Biochemist: The target is a Dabb family protein from Bacteroidota.

Target sequence: MLTLGSVARANTRSHSEKAAGNSKELEGGFFHMVFFWLVDDTAEVKEKFLKELNNFVKEVDEIKKVHIGPPADTNRDVIDNTYSYNLLITFDSKKQQDIYQEHPAHKKFIENASSLWEKVLVYDSVKEN

Starting binder: QLTREQVIEIAASRSYLLLRKLTGREPKPLDVEELLARGYESDEAMLEEIFAVHRERAEEELGGNPALVEEAAARFERAMRSVPESEYI

Structural biologist: All structures and binding effects here are computed predictions, not measurements.

Biochemist: With the starting binder as the reference, what does R14H+R20N+R75N+I89M do?

Structural biologist: Predicted binding is weaker. In the reference, binder R14 hydrogen-bonds to the backbone of target S114 and W117, while R20 and R75 form salt bridges with target E44 and E118. The binder's terminal I89 sits among target V34, F36, F109, I110, W117 and V120. This candidate cannot be placed reliably, and no single replacement can be blamed.

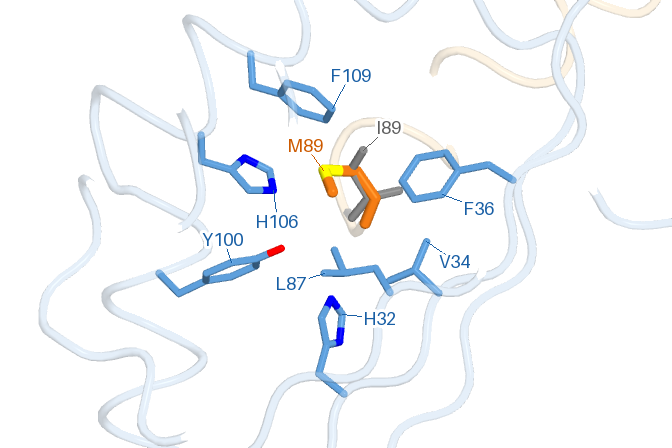
I89M near target H32, V34, F36 and F109, with the old side chain gray, the new one orange and target residues blue. The close-ups each come from a single predicted structure, whose polar contacts are dashed; the discussion ignores those that don't recur across predictions.

Biochemist: What about L2Y+L17Q+E87H+Y88T?

Structural biologist: The modelled interaction gets much weaker. Binder L2 and E87 originally only graze the target, L17 rests against target V39, and Y88's backbone hydrogen-bonds to target Q101. Glutamine may spoil the nonpolar contact at 17, but the new arrangement is uncertain.

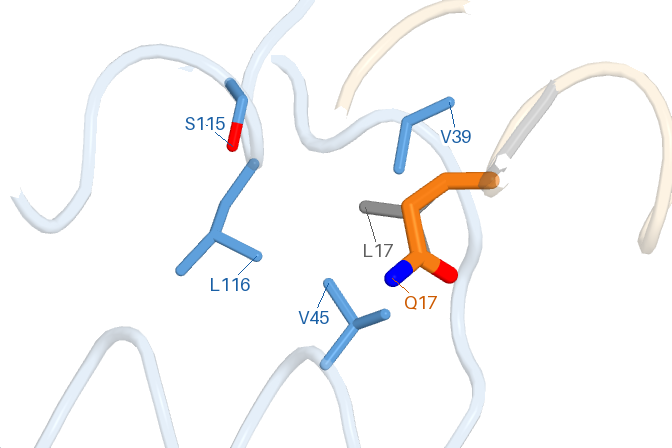
L17Q superimposed on the reference pose, near target V39, V45 and L116.

Biochemist: And R14V+R20V+K21L+R75L?

Structural biologist: That is predicted to be harmful. Nonpolar side chains cannot supply the arginines' hydrogen bonds and salt bridges, and binder K21 loses its charge beside target D40. This plausibly suits the acidic surface poorly, though no dependable pose emerges.

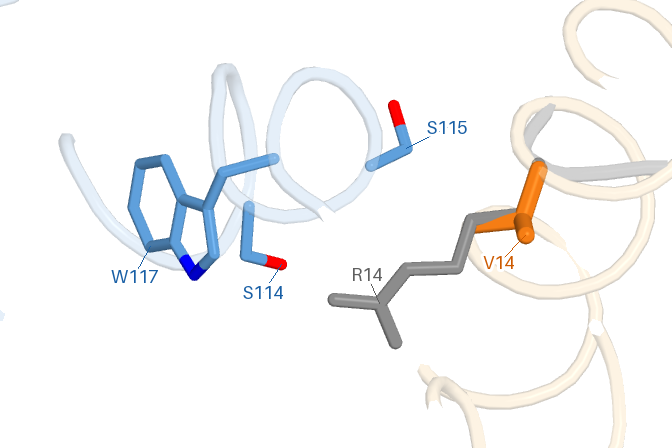
R14V overlaid on the reference pose, beside target S114, S115 and W117.

Biochemist: How does Q6I fare?

Structural biologist: Predicted binding is much stronger, making this the reference. In binder helix 1, Q6 both touches and hydrogen-bonds to target E111. Isoleucine keeps only the packing, so I infer that the bond is dispensable and that a compact nonpolar group suits the glutamate's carbon stem.

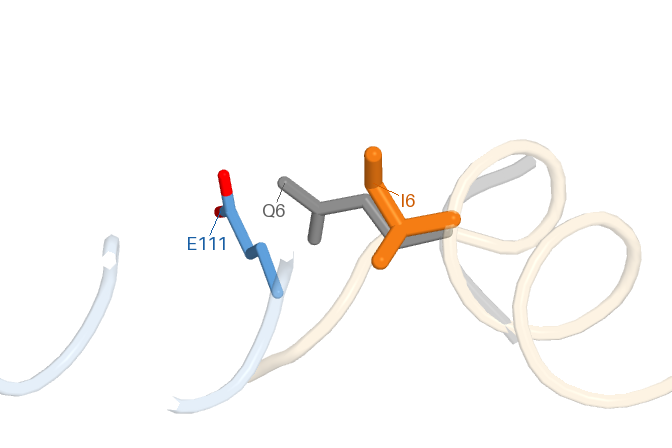
Q6I beside target E111.

Biochemist: What happens with L2E+R75Y+I89K?

Structural biologist: The modelled interaction gets far weaker. Binder position 75, in helix 4, loses the charge that pairs with target E118, while 89 gains one where the target offers a hydrophobic pocket. Either could hurt, but the new contacts are unresolved.

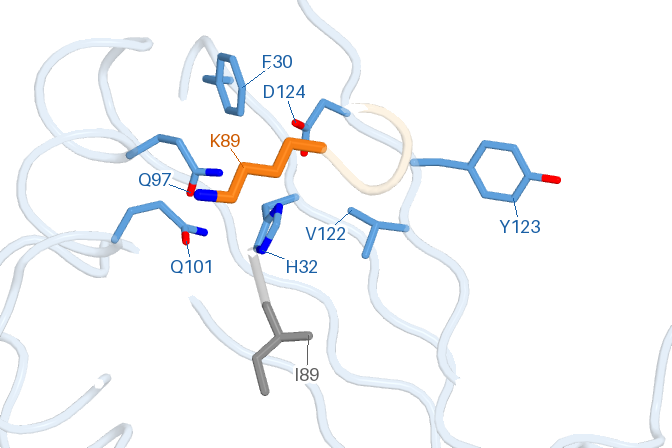
I89K laid onto the reference pose, near target H32, Q101 and V122.

Biochemist: And Q1Y+L17E+S86W+I89F?

Structural biologist: Predicted binding is much weaker, with no trustworthy placement. The binder gives up S86, which hydrogen-bonds to target W117, and puts a charge at 17, previously against target V39. The aromatics at 86 and 89 might also crowd the pocket.

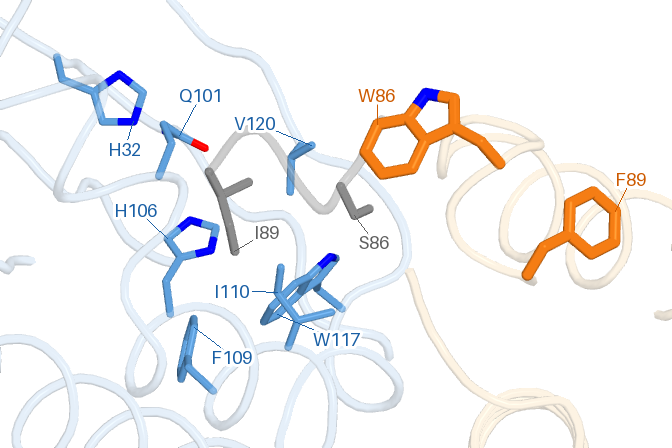
I89F and S86W on the reference pose, with target F109, I110, W117 and V120.

Biochemist: What does A79S do alone?

Structural biologist: It is predicted to be harmful. In binder helix 4, alanine just brushes target E118, whereas serine packs against it. Binder L17 also gains contact with target V45. These added contacts do not explain the decline.

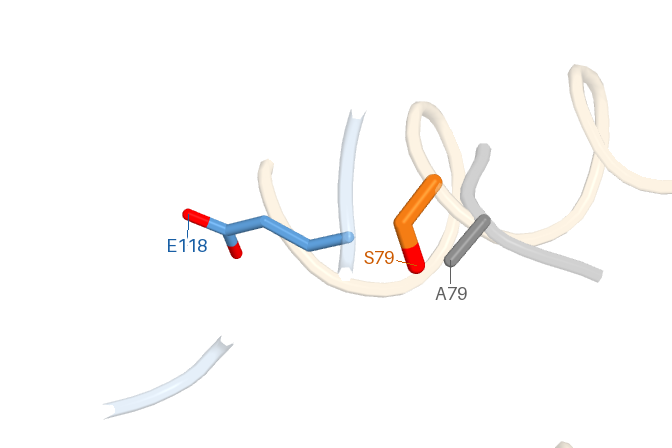
A79S beside target E118.

Biochemist: How about T23S+E87L?

Structural biologist: The modelled interaction gets stronger, and both replacements enter the reference. Binder position 23 makes no lasting contact either way. In helix 4, E87 only skims target Q101, H106 and I110, while leucine settles against I110. That hydrophobic pairing is a plausible cause, although this candidate does not isolate it.

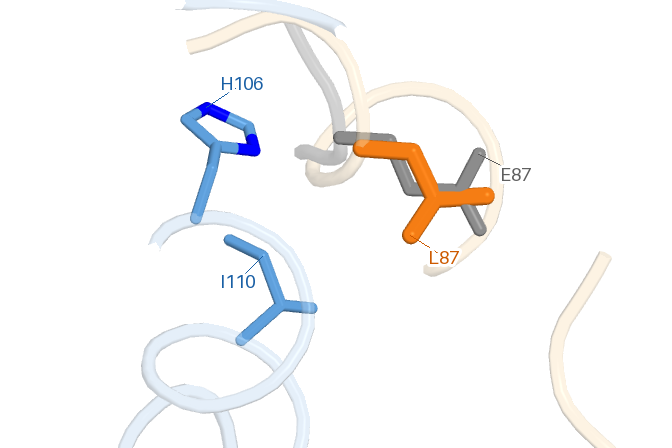
E87L near target H106 and I110.

Biochemist: And S13T?

Structural biologist: It is predicted to be harmless, with essentially no change, so the reference stays. In binder helix 1, serine's hydrogen bond to target S115 gives way to threonine packing there. Binder L17 and A79 gain contacts with target V45 and E118, perhaps balancing the loss.

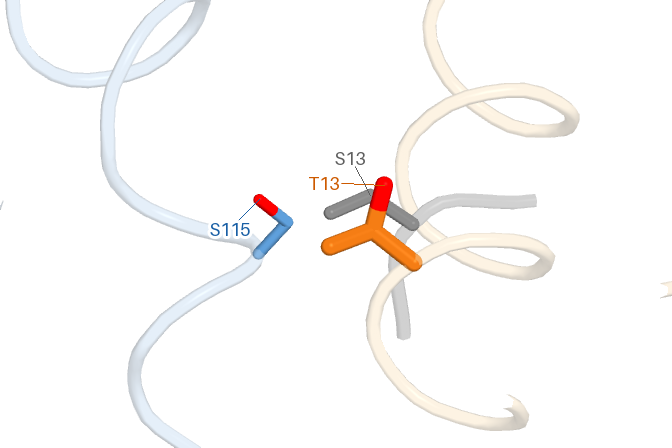
S13T beside target S115.

Biochemist: What does I6Y give?

Structural biologist: Weaker predicted binding. Tyrosine still lies against target E111 and adds a hydrogen bond to target S114. Binder A79 gains packing with target E118, and S86 a bond to target W117, but binder L87 loses its packing against target I110. Accommodating the larger ring may cost more than these additions repay.

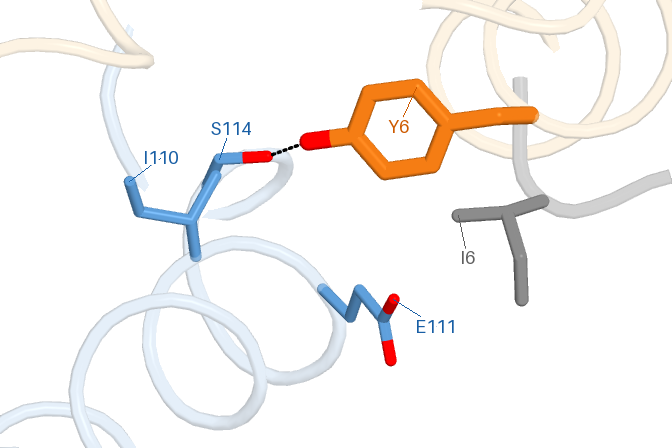
I6Y with target I110, E111 and S114.

Biochemist: And L18R+A79R?

Structural biologist: The pair is predicted to be very harmful. Binder L18 lightly touches target V39 and E118, and A79 also borders E118. Despite that nearby acid, the arginines may be too bulky, though without a reliable pose this is conjecture.

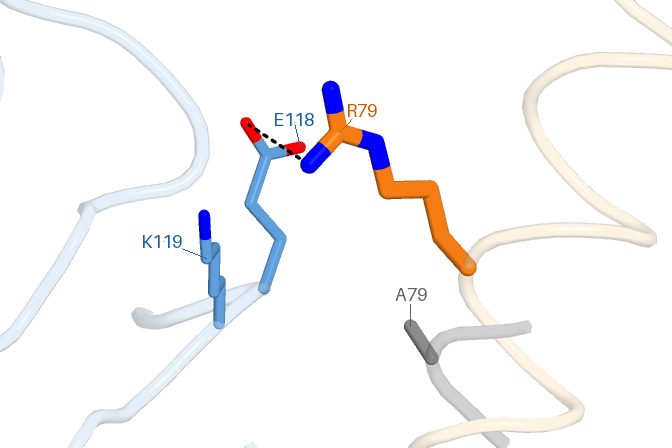
A79R near target E118 and K119.

Biochemist: What follows from R20Y?

Structural biologist: The modelled interaction gets much weaker. Binder R20, in helix 1, forms salt bridges with target D40 and E44, whereas tyrosine finds no stable partner. The binder shifts: I6 moves from target E111 to K107, and E9 approaches the like-charged target E111. Binder S13 and R14 lose their bonds to target S115 and W117, although R14 gains one to S114. The salt bridges probably hold this helix in register.

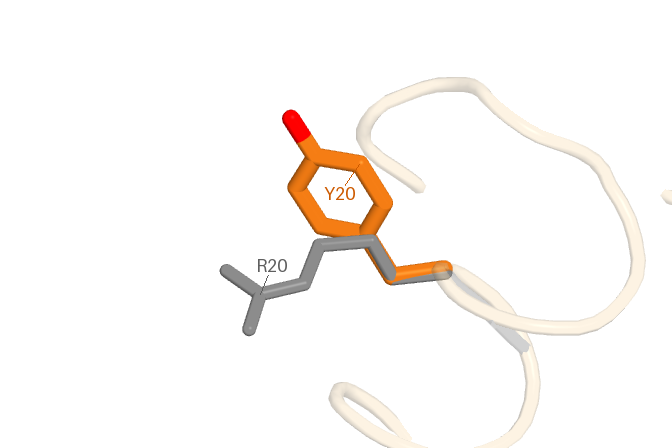
R20Y, with the old binder superimposed on the new pose.

Biochemist: How does L2F+A79S+I89V compare?

Structural biologist: Predicted binding is weaker. Binder F2 reaches target I110, S79 meets target E118, and V89 stays in the pocket but no longer touches I110. Binder I6 loses its packing with target E111, and Y88 its backbone bond to target Q101. A79S is unfavorable alone, so it may contribute.

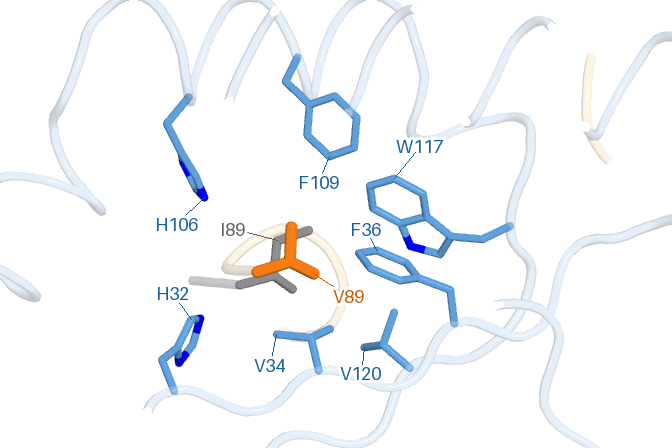
I89V among target V34, F36, F109, W117 and V120.

Biochemist: And I89K by itself?

Structural biologist: Predicted binding is far weaker. Binder I89 nestles against target F36, F109, I110, W117 and V120, with its backbone bonded to target Y100, Q101 and H106. Lysine keeps none of this, and neighboring Y88 loses its bond to target Q101. The cost of burying a charge probably drives the tail out.

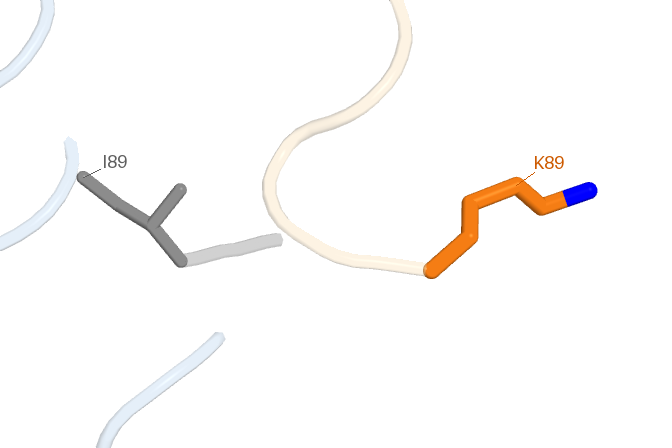
I89K, with the old binder overlaid on the new pose.

Biochemist: What about L2F+V83L+L87A+I89V?

Structural biologist: The modelled interaction gets stronger, and this candidate becomes the reference. In the binder's opening loop, F2 lies against target I110 and E111, where leucine made only glancing contacts. In helix 4, L83 now grazes target I110 and S114, and A87 retains contact with I110. Binder V89 occupies the pocket, its backbone bonded to target H32 and Y100, though Y88 loses its bond to target Q101. Packing around I110 may improve, but no single replacement earns the credit.

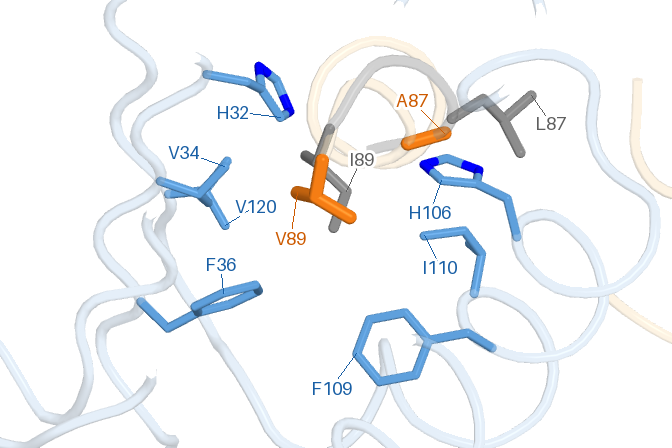
I89V and L87A with target F36, F109, I110 and V120.

Biochemist: And I6Q+S13T+A87L?

Structural biologist: Together they are predicted to be helpful, and all are kept. Binder Q6 and L87 have looser contact with target E111 and I110 than their predecessors, and T13 trades a hydrogen bond for packing against target S115. Binder L17, A79 and S86 gain packing with target V45, E118 and W117, while F2 loses E111 and V89 loses W117. Since this reverses the favorable Q6I, and S13T alone is neutral, the effects seem to depend on context.

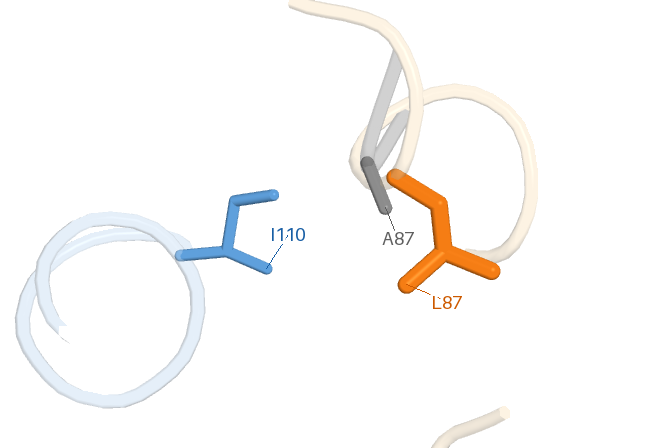
A87L beside target I110.

Biochemist: Which candidate is best overall?

Structural biologist: That last one, with much stronger predicted binding than the start. Its net replacements are L2F+S13T+T23S+V83L+E87L+I89V.

Final binder: QFTREQVIEIAATRSYLLLRKLSGREPKPLDVEELLARGYESDEAMLEEIFAVHRERAEEELGGNPALVEEAAARFERAMRSLPESLYV

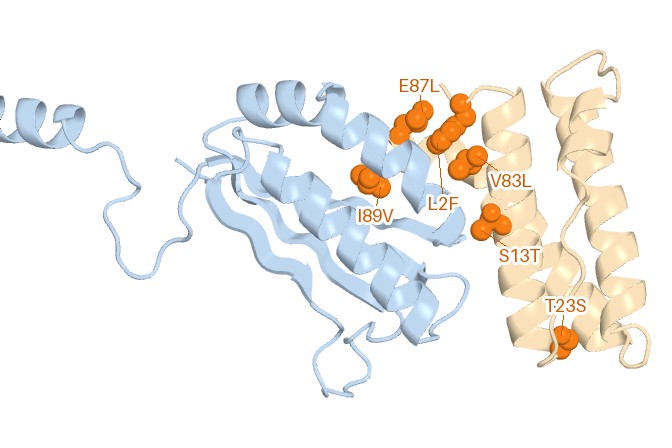
The final complex, with the target pale blue, the binder pale orange and side chains that differ from the start as orange spheres.

Biochemist: What does this target want from a binder?

Structural biologist: The predictions favor isoleucine or valine at binder position 89, filling the pocket around target F36, F109 and V120 while the backbone hydrogen-bonds to its polar rim. They favor arginine at 20, facing target D40 and E44. Binder R14 against the target backbone, R75 against E118, L17 against V39, V45 and L116, and S86 against W117 also look worth keeping, though they are only replaced in combinations.

Hydrophobic side chains at binder positions 2, 83 and 87 appear to suit the area around target I110. Binder I10 and either serine or threonine at 13 cover target S115. At 6, isoleucine is favored in single comparisons, yet the best combination carries glutamine. The predictions disfavor lysine at 89, tyrosine at 6 or 20, serine at 79, and arginines together at 18 and 79.